The target is a cyclic nucleotide-binding domain-containing protein.

Target sequence: MHYQVININENLSQLSELWSPKVVGEINDFQFKLVKIAGDFIWHEHQGADKVFIVLEGEMFIAFRDGQVKISKGEMFIVPGGAEQKPFAEKECHIMLVEPKGAVNSGGTESE

Starting minibinder sequence: SEAERRVLDALEAMVKIAERRTGGKLSFTQMMQLASPLIKAQEARMTFDEFLDYAEKKADPVLYKILKKYADEHRKAFYKHLGYDGYSVEQ

Structure prediction before any mutation:
Amino acid sequence: MHYQVININENLSQLSELWSPKVVGEINDFQFKLVKIAGDFIWHEHQGADKVFIVLEGEMFIAFRDGQVKISKGEMFIVPGGAEQKPFAEKECHIMLVEPKGAVNSGGTESE
Amino acid sequence: SEAERRVLDALEAMVKIAERRTGGKLSFTQMMQLASPLIKAQEARMTFDEFLDYAEKKADPVLYKILKKYADEHRKAFYKHLGYDGYSVEQ
Repeated sequence: MHYQVININENLSQLSELWSPKVVGEINDFQFKLVKIAGDFIWHEHQGADKVFIVLEGEMFIAFRDGQVKISKGEMFIVPGGAEQKPFAEKECHIMLVEPKGAVNSGGTESE
Repeated sequence: SEAERRVLDALEAMVKIAERRTGGKLSFTQMMQLASPLIKAQEARMTFDEFLDYAEKKADPVLYKILKKYADEHRKAFYKHLGYDGYSVEQ
């Protein structure tokens, strides 16, 4: 058995492209991904498990049909599976995403 | 900006093609893995084939297989929405 510390800042420094998630860890069925975002995204809906947004630097928003949330540095927000949403950031924002591997219809790397 | 809007329009169209053809929903990660290559394609004025090669390196294997299996539809959406010289030459 060997133990390894994952340095978030080192992994973030390796990201040069916006909207380009990098898997930095896995626990059971969950993946931890780092991504830099800026600007608007599209309205979208997905089926499957909940996902977590954790803001590491800057701030972001997620619009829903019936409201909107702001997520600032040091905060996290859990998006329920199936919610239609539009993530956006006015300036570059660094986040961690936590979601299960192989979400149904999400990439064909399903648990089967 | 106009460039950003074109990328978002292309992304939306290509996501809809993928979801219609597979009967499923793409994950947020898969949508980002499509968006990032589209941004690069617009910046570098890639052809669709160059875009596919770049996407193979960036997207998960299943998203890439979807793009390739339904390449004719994705190609049309790519050029329609990005709207640069490559579309004119391709036709």

Every structure and binding outcome here is a prediction drawn from a modeled interface, not a measurement.

## Variant 1

What does p.Phe28Leu + p.Thr29Leu do to the starting design? In binder helix 2, Phe28 sits among target Phe41, His44, Lys51, Phe53, Pro87 and Leu97, while Thr29 hydrogen-bonds to target Lys33 and Glu99.

Computed binding goes down sharply, leaving the starting design as the incumbent, the best so far. No reliable bound arrangement emerges. Leucine may underfill the Phe28 pocket and cannot supply threonine's hydroxyl, so either substitution could be responsible.

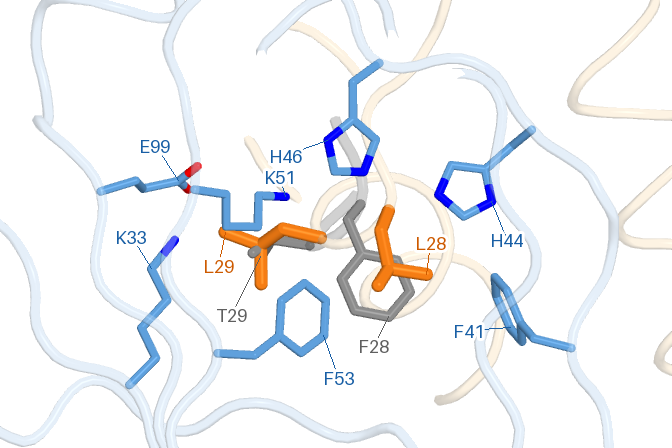
Binder p.Phe28Leu + p.Thr29Leu, old side chains gray and new ones orange, with target Lys33, Phe41, His44 and Glu99 in blue. Dashes in these pictures mark polar contacts in a single prediction; the text follows the consensus of the predictions, so the two can differ.

## Variant 2

Binder Glu12 grazes target Ile42, Leu26 brushes target Glu45 and His46, and Val62 just reaches target Gly107 and Thr109. How does p.Glu12Ala + p.Leu26Phe + p.Val62Glu fare?

It scores far below the incumbent and cannot be placed on the target with confidence. Such light contacts do not explain the loss.

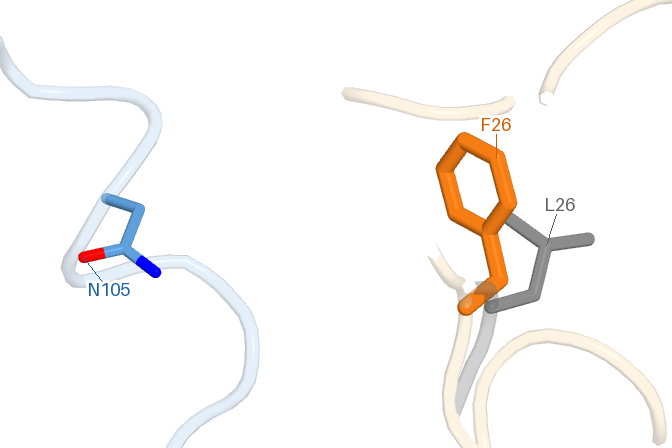
Binder p.Leu26Phe with target Asn105.

## Variant 3

What follows from p.Leu11His + p.Met31Leu? Binder Leu11, in helix 1, rests against target Phe41 and Ile42, and Met31, in helix 2, against target Phe41 and His44.

Predicted affinity increases, and this variant becomes the incumbent. His11 keeps both neighbors, while Leu31 keeps only His44. The binder shifts, bringing its Met32 against target Val35 and its Ser36 away from target Ser20. This reseating may explain the gain, though neither substitution is tested alone.

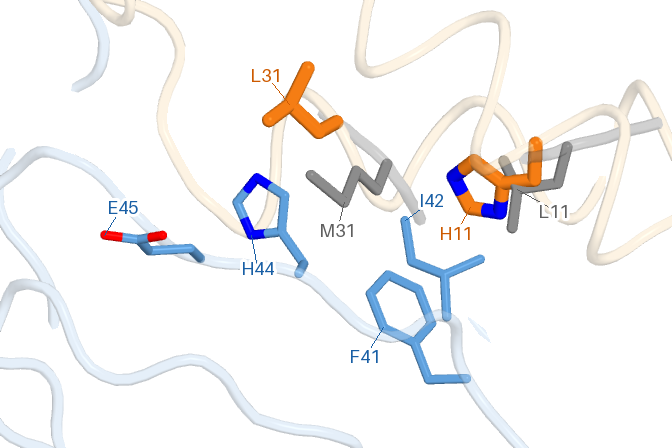
Binder p.Leu11His + p.Met31Leu with target Phe41, Ile42 and His44.

## Variant 4

In the binder loop before helix 2, Leu26 skims target His46 and Ser27 hydrogen-bonds to target Glu99. What is the effect of p.Leu26Ile + p.Ser27Asp?

Predicted affinity decreases steeply. Ile26 still skims His46. Asp27 hydrogen-bonds to the backbone of target Gly102 but puts a negative charge beside Glu99, and binder Gln33 loses contact with target Pro21. Repulsion plausibly outweighs the new bond, although isoleucine could also strain the loop.

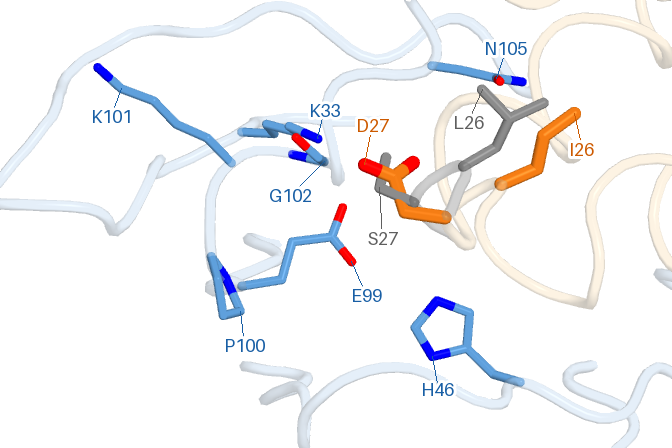
Binder p.Leu26Ile + p.Ser27Asp with target His46, Glu99 and Gly102.

## Variant 5

How does p.Thr29Asp + p.Ala35Asn + p.Asp53Ala compare? Binder Thr29 touches target Pro21 and Leu97 and hydrogen-bonds to target Lys33 and Glu99. Binder Ala35 meets target Trp19, while Asp53 has no steady partner.

Computed binding goes up, and all three substitutions carry forward. In a shifted pose, Asp29 forms a salt bridge with Lys33 despite lying near Glu99, Asn35 spans target Trp19 and Phe41, and Ala53 stays uninvolved. The charge pair and broader packing are both plausible contributors.

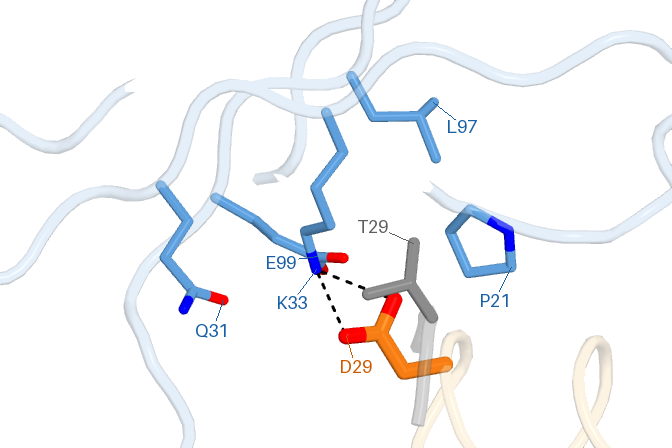
Binder p.Thr29Asp with target Pro21, Lys33, Leu97 and Glu99.

## Variant 6

Binder Asn35 lies against target Trp19 and Phe41, while Ser36 touches Trp19 and hydrogen-bonds to the backbone of target Leu18. Where does p.Asn35Phe + p.Ser36Ala land?

It scores far below the incumbent, with no dependable model of the complex. Phenylalanine may crowd the target's aromatic rings, and alanine lacks serine's hydrogen-bonding hydroxyl.

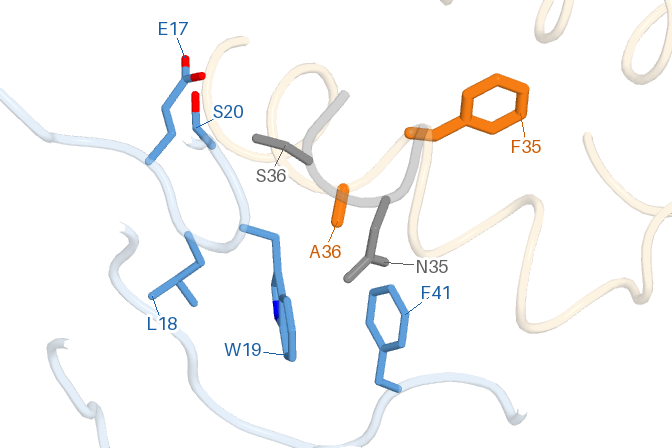
Binder p.Asn35Phe + p.Ser36Ala, overlaid on the earlier pose, with target Leu18, Trp19 and Phe41.

## Variant 7

What happens with p.Leu8Met + p.Leu31Arg + p.Tyr54Leu? Binder Leu8 covers target Asp40, Phe41 and Ile42, Leu31 now meets target Phe41 and His44, and Tyr54, in helix 3, hydrogen-bonds to target Glu17.

Computed binding goes down heavily, and the binder's placement becomes uncertain. Forcing charged arginine into a closely packed site is one possible cause, but the missing tyrosine hydroxyl or the more flexible methionine could contribute.

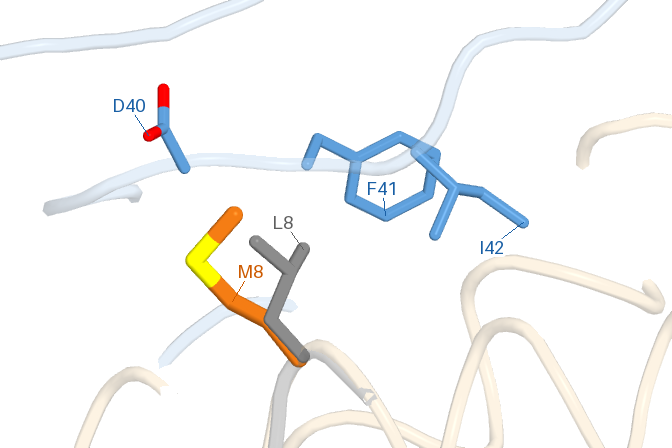
Binder p.Leu8Met, overlaid on the earlier pose, with target Asp40, Phe41 and Ile42.

## Variant 8

Target Ile42 meets binder Val15 and, faintly, Glu12, while binder Phe28 fills its pocket. What comes of p.Glu12Asp + p.Val15Ile + p.Phe28Leu?

Predicted affinity decreases greatly, and no trustworthy pose remains. This variant shares p.Phe28Leu with variant 1, which suggests, without isolating it, that the pocket needs a broad, flat ring.

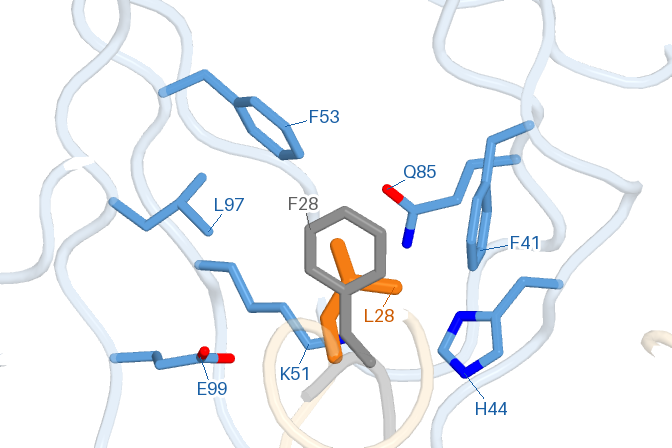
Binder p.Phe28Leu with target Phe41, His44, Lys51, Phe53 and Leu97.

## Variant 9

How does the design respond to p.His11Leu + p.Lys16Glu? Binder His11 leans on target Phe41 and Ile42, and Lys16 makes no lasting contact.

Computed binding is essentially unchanged, so the incumbent stays. Leu11 touches only Ile42, and Glu16 finds no partner. Binder Leu8 loses target Ile42, and binder Met32 loses target Val35. Position 11 appears to accept either side chain, hinting that histidine was not the main source of variant 3's gain.

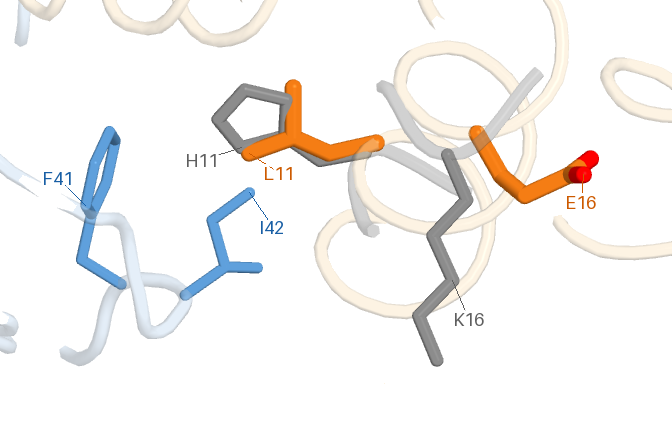
Binder p.His11Leu + p.Lys16Glu with target Phe41 and Ile42.

## Variant 10

Neither Glu4 in binder helix 1 nor Pro37 in helix 2 touches the target consistently. What does p.Glu4Gln + p.Pro37Leu do?

It scores above the incumbent and replaces it. Gln4 just reaches target Gly39, Leu37 has no steady partner, and binder Lys58 loses its salt bridge to target Glu17. These contacts do not explain the gain. Removing proline may steady the helix, or removing a negative charge may ease the approach to target Asp40.

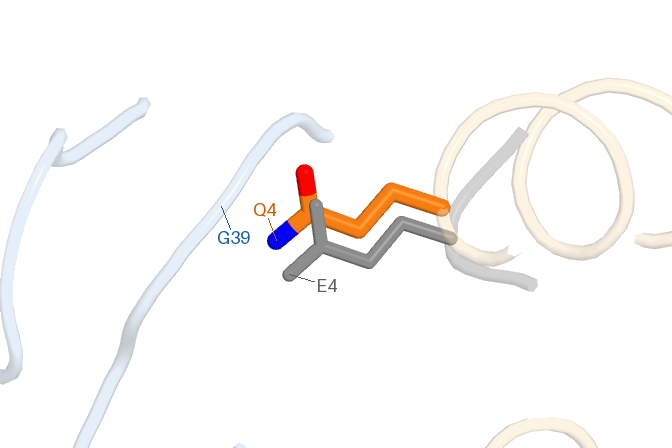
Binder p.Glu4Gln with target Gly39.

## Variant 11

What about p.Leu26Ile + p.Phe28Tyr? Binder Leu26 now has no stable target contact, while Phe28 retains its whole pocket.

Computed binding goes down by a wide margin. Tyr28 hydrogen-bonds to target Lys51 but loses target Phe53 and Pro87, while binder Asp29 gains target Pro21. The hydroxyl may keep the ring from seating fully. Ile26 makes no steady contact, yet it also appears in variant 4, so it may share the blame.

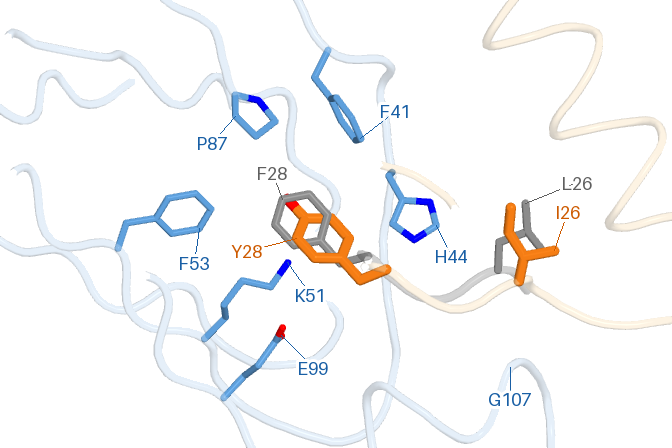
Binder p.Leu26Ile + p.Phe28Tyr with target Phe41, Lys51, Phe53 and Pro87.

## Variant 12

Binder Asn35 spans target Trp19 and Phe41, and Val62, in helix 4, now lacks a regular partner. Which way does p.Asn35Leu + p.Val62Glu move the prediction?

Predicted affinity decreases. Leu35 keeps both aromatic neighbors, Glu62 stays unengaged, and binder Leu8 loses target Ile42. Position 35 may suit a compact polar group better than a larger hydrophobic one, in keeping with variant 6, though Glu62 also accompanies the loss in variant 2.

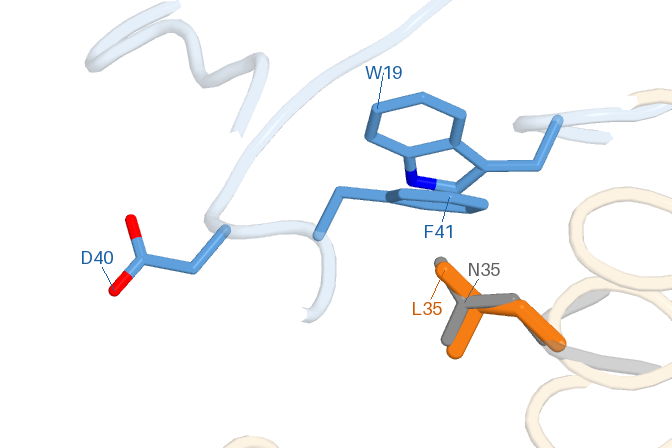
Binder p.Asn35Leu with target Trp19, Asp40 and Phe41.

## Variant 13

How does p.Asp29Lys + p.Gln30Ser fare? Binder Asp29 pairs with target Lys33 near target Glu99, and Gln30 has no persistent contact.

The variant scores below the incumbent. Lys29 only brushes target Pro21 and Lys33, Ser30 stays free, and binder Phe28 trades target Pro87 for His46. Losing the salt bridge probably costs more than relieving the repulsion from Glu99 returns.

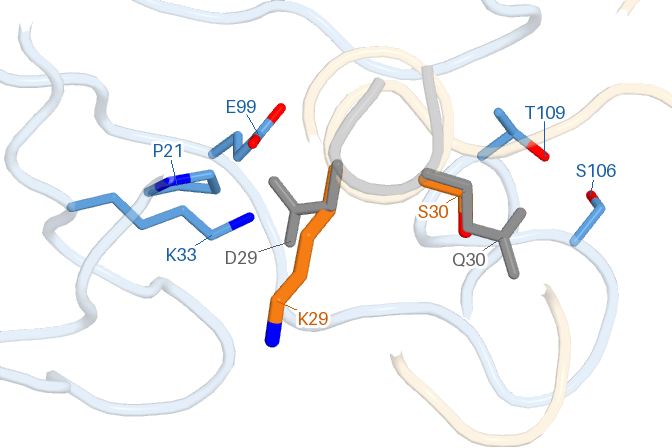
Binder p.Asp29Lys + p.Gln30Ser with target Pro21, Lys33 and Glu99.

## Variant 14

In binder helix 2, Leu31 presses against target Phe41 and His44, and Ile39 grazes target Trp19. What results from p.Leu31Pro + p.Ile39Ala?

Predicted affinity decreases sharply, with no convincing bound pose. Proline lacks the backbone hydrogen that helical bonding needs, so it may distort the turn carrying binder Phe28. The alanine's share is unknown.

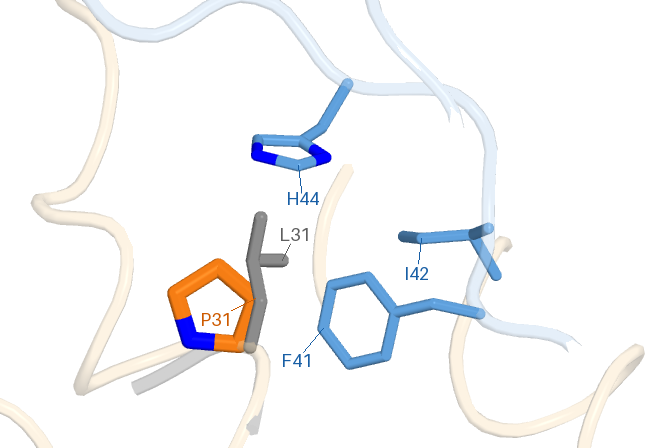
Binder p.Leu31Pro with target Phe41, Ile42 and His44.

## Variant 15

Where does p.Asp29Arg + p.Ser36Met lead? Binder Asp29 holds the salt bridge to target Lys33, while Ser36 touches target Trp19 and hydrogen-bonds to the target's Leu18 backbone.

Computed binding goes down a long way. Arg29 pairs with target Glu110 instead, and Met36 lies along target Glu17, Leu18 and Trp19 without the hydrogen bond. Binder Phe28 again swaps target Pro87 for His46, and binder Met32 loses target Val35. The new contacts apparently cannot replace the polar links that position helix 2.

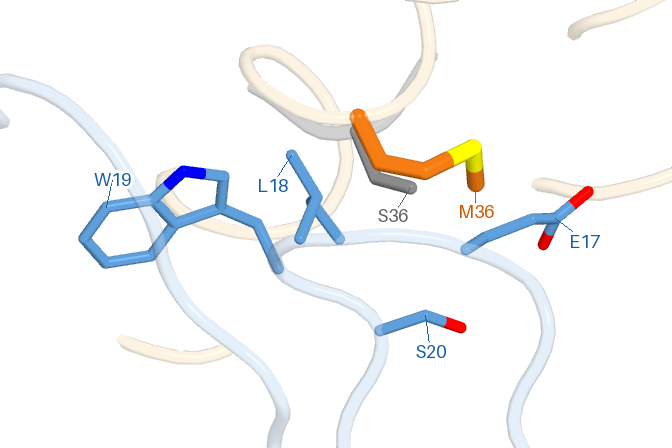
Binder p.Ser36Met with target Glu17, Leu18, Trp19 and Ser20.

## Variant 16

Binder Lys25 rests on target Gln47, Phe28 occupies the pocket, and Gln30 has no steady partner. How does p.Lys25Phe + p.Phe28Ile + p.Gln30Leu compare?

It scores far below the incumbent. Ile28 reaches only target Phe41, His44 and His46, Phe25 skims target Asn105, Ser106 and Thr109, and Leu30 stays free. Elsewhere, helix 2 gains contacts with target Ile42 and Leu18 but loses packing against Lys33, Val35 and His44. An underfilled pocket is again the likeliest explanation.

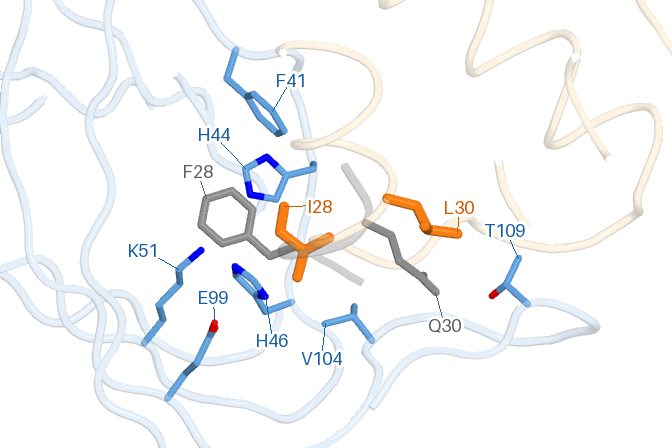
Binder p.Phe28Ile + p.Gln30Leu with target Phe41, His44, His46 and Lys51.

## Variant 17

What does p.Lys25Glu + p.Tyr54Arg bring? Binder Lys25 touches target Gln47, and Tyr54 hydrogen-bonds to target Glu17.

Predicted affinity holds about level, and the incumbent remains. Glu25 hydrogen-bonds to target His46 and touches target Asn105, while binder Arg54 and Lys58 both form salt bridges with Glu17. These polar pairings may add little because water competes for the same groups.

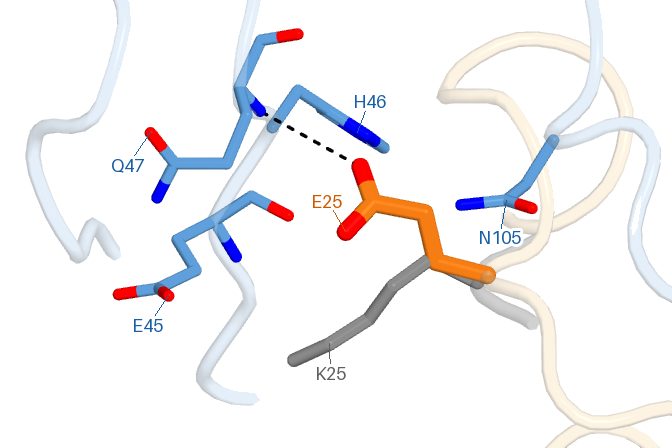
Binder p.Lys25Glu with target His46, Gln47 and Asn105.

## What the predictions favor

The best design scores far above the start and carries p.Glu4Gln + p.Leu11His + p.Thr29Asp + p.Met31Leu + p.Ala35Asn + p.Pro37Leu + p.Asp53Ala.

Final sequence: SEAQRRVLDAHEAMVKIAERRTGGKLSFDQLMQLNSLLIKAQEARMTFDEFLAYAEKKADPVLYKILKKYADEHRKAFYKHLGYDGYSVEQ

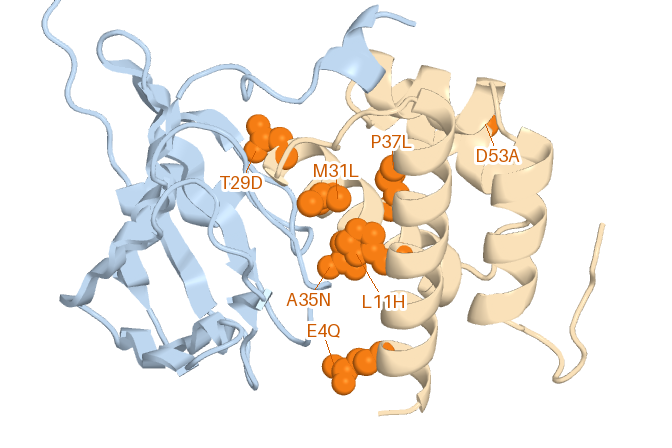
The final complex, target pale blue and binder pale orange, with side chains that differ from the start as orange spheres.

In this confidently modeled interface, binder helix 2 does most of the work. The predictions favor phenylalanine at position 28, in the pocket lined by target Phe41, His44, Lys51, Phe53, Pro87 and Leu97. Beside it, they favor binder Asp29 opposite target Lys33, Leu31 against target Phe41 and His44, compact Asn35 by target Trp19, and Ser36 bonded to the target's Leu18 backbone. Binder Met32, never varied, adds nonpolar packing, as do Leu8 and Val15 around target Ile42. Binder positions 11, 25 and 54 seem more tolerant.

Because the substitutions come in groups, these individual preferences are inferences. The predictions disfavor binders with leucine, isoleucine or tyrosine at 28, a positive charge at 29, arginine or proline at 31, larger hydrophobic groups at 35 or 36, a replacement for Leu26, or an acid at 27 beside target Glu99.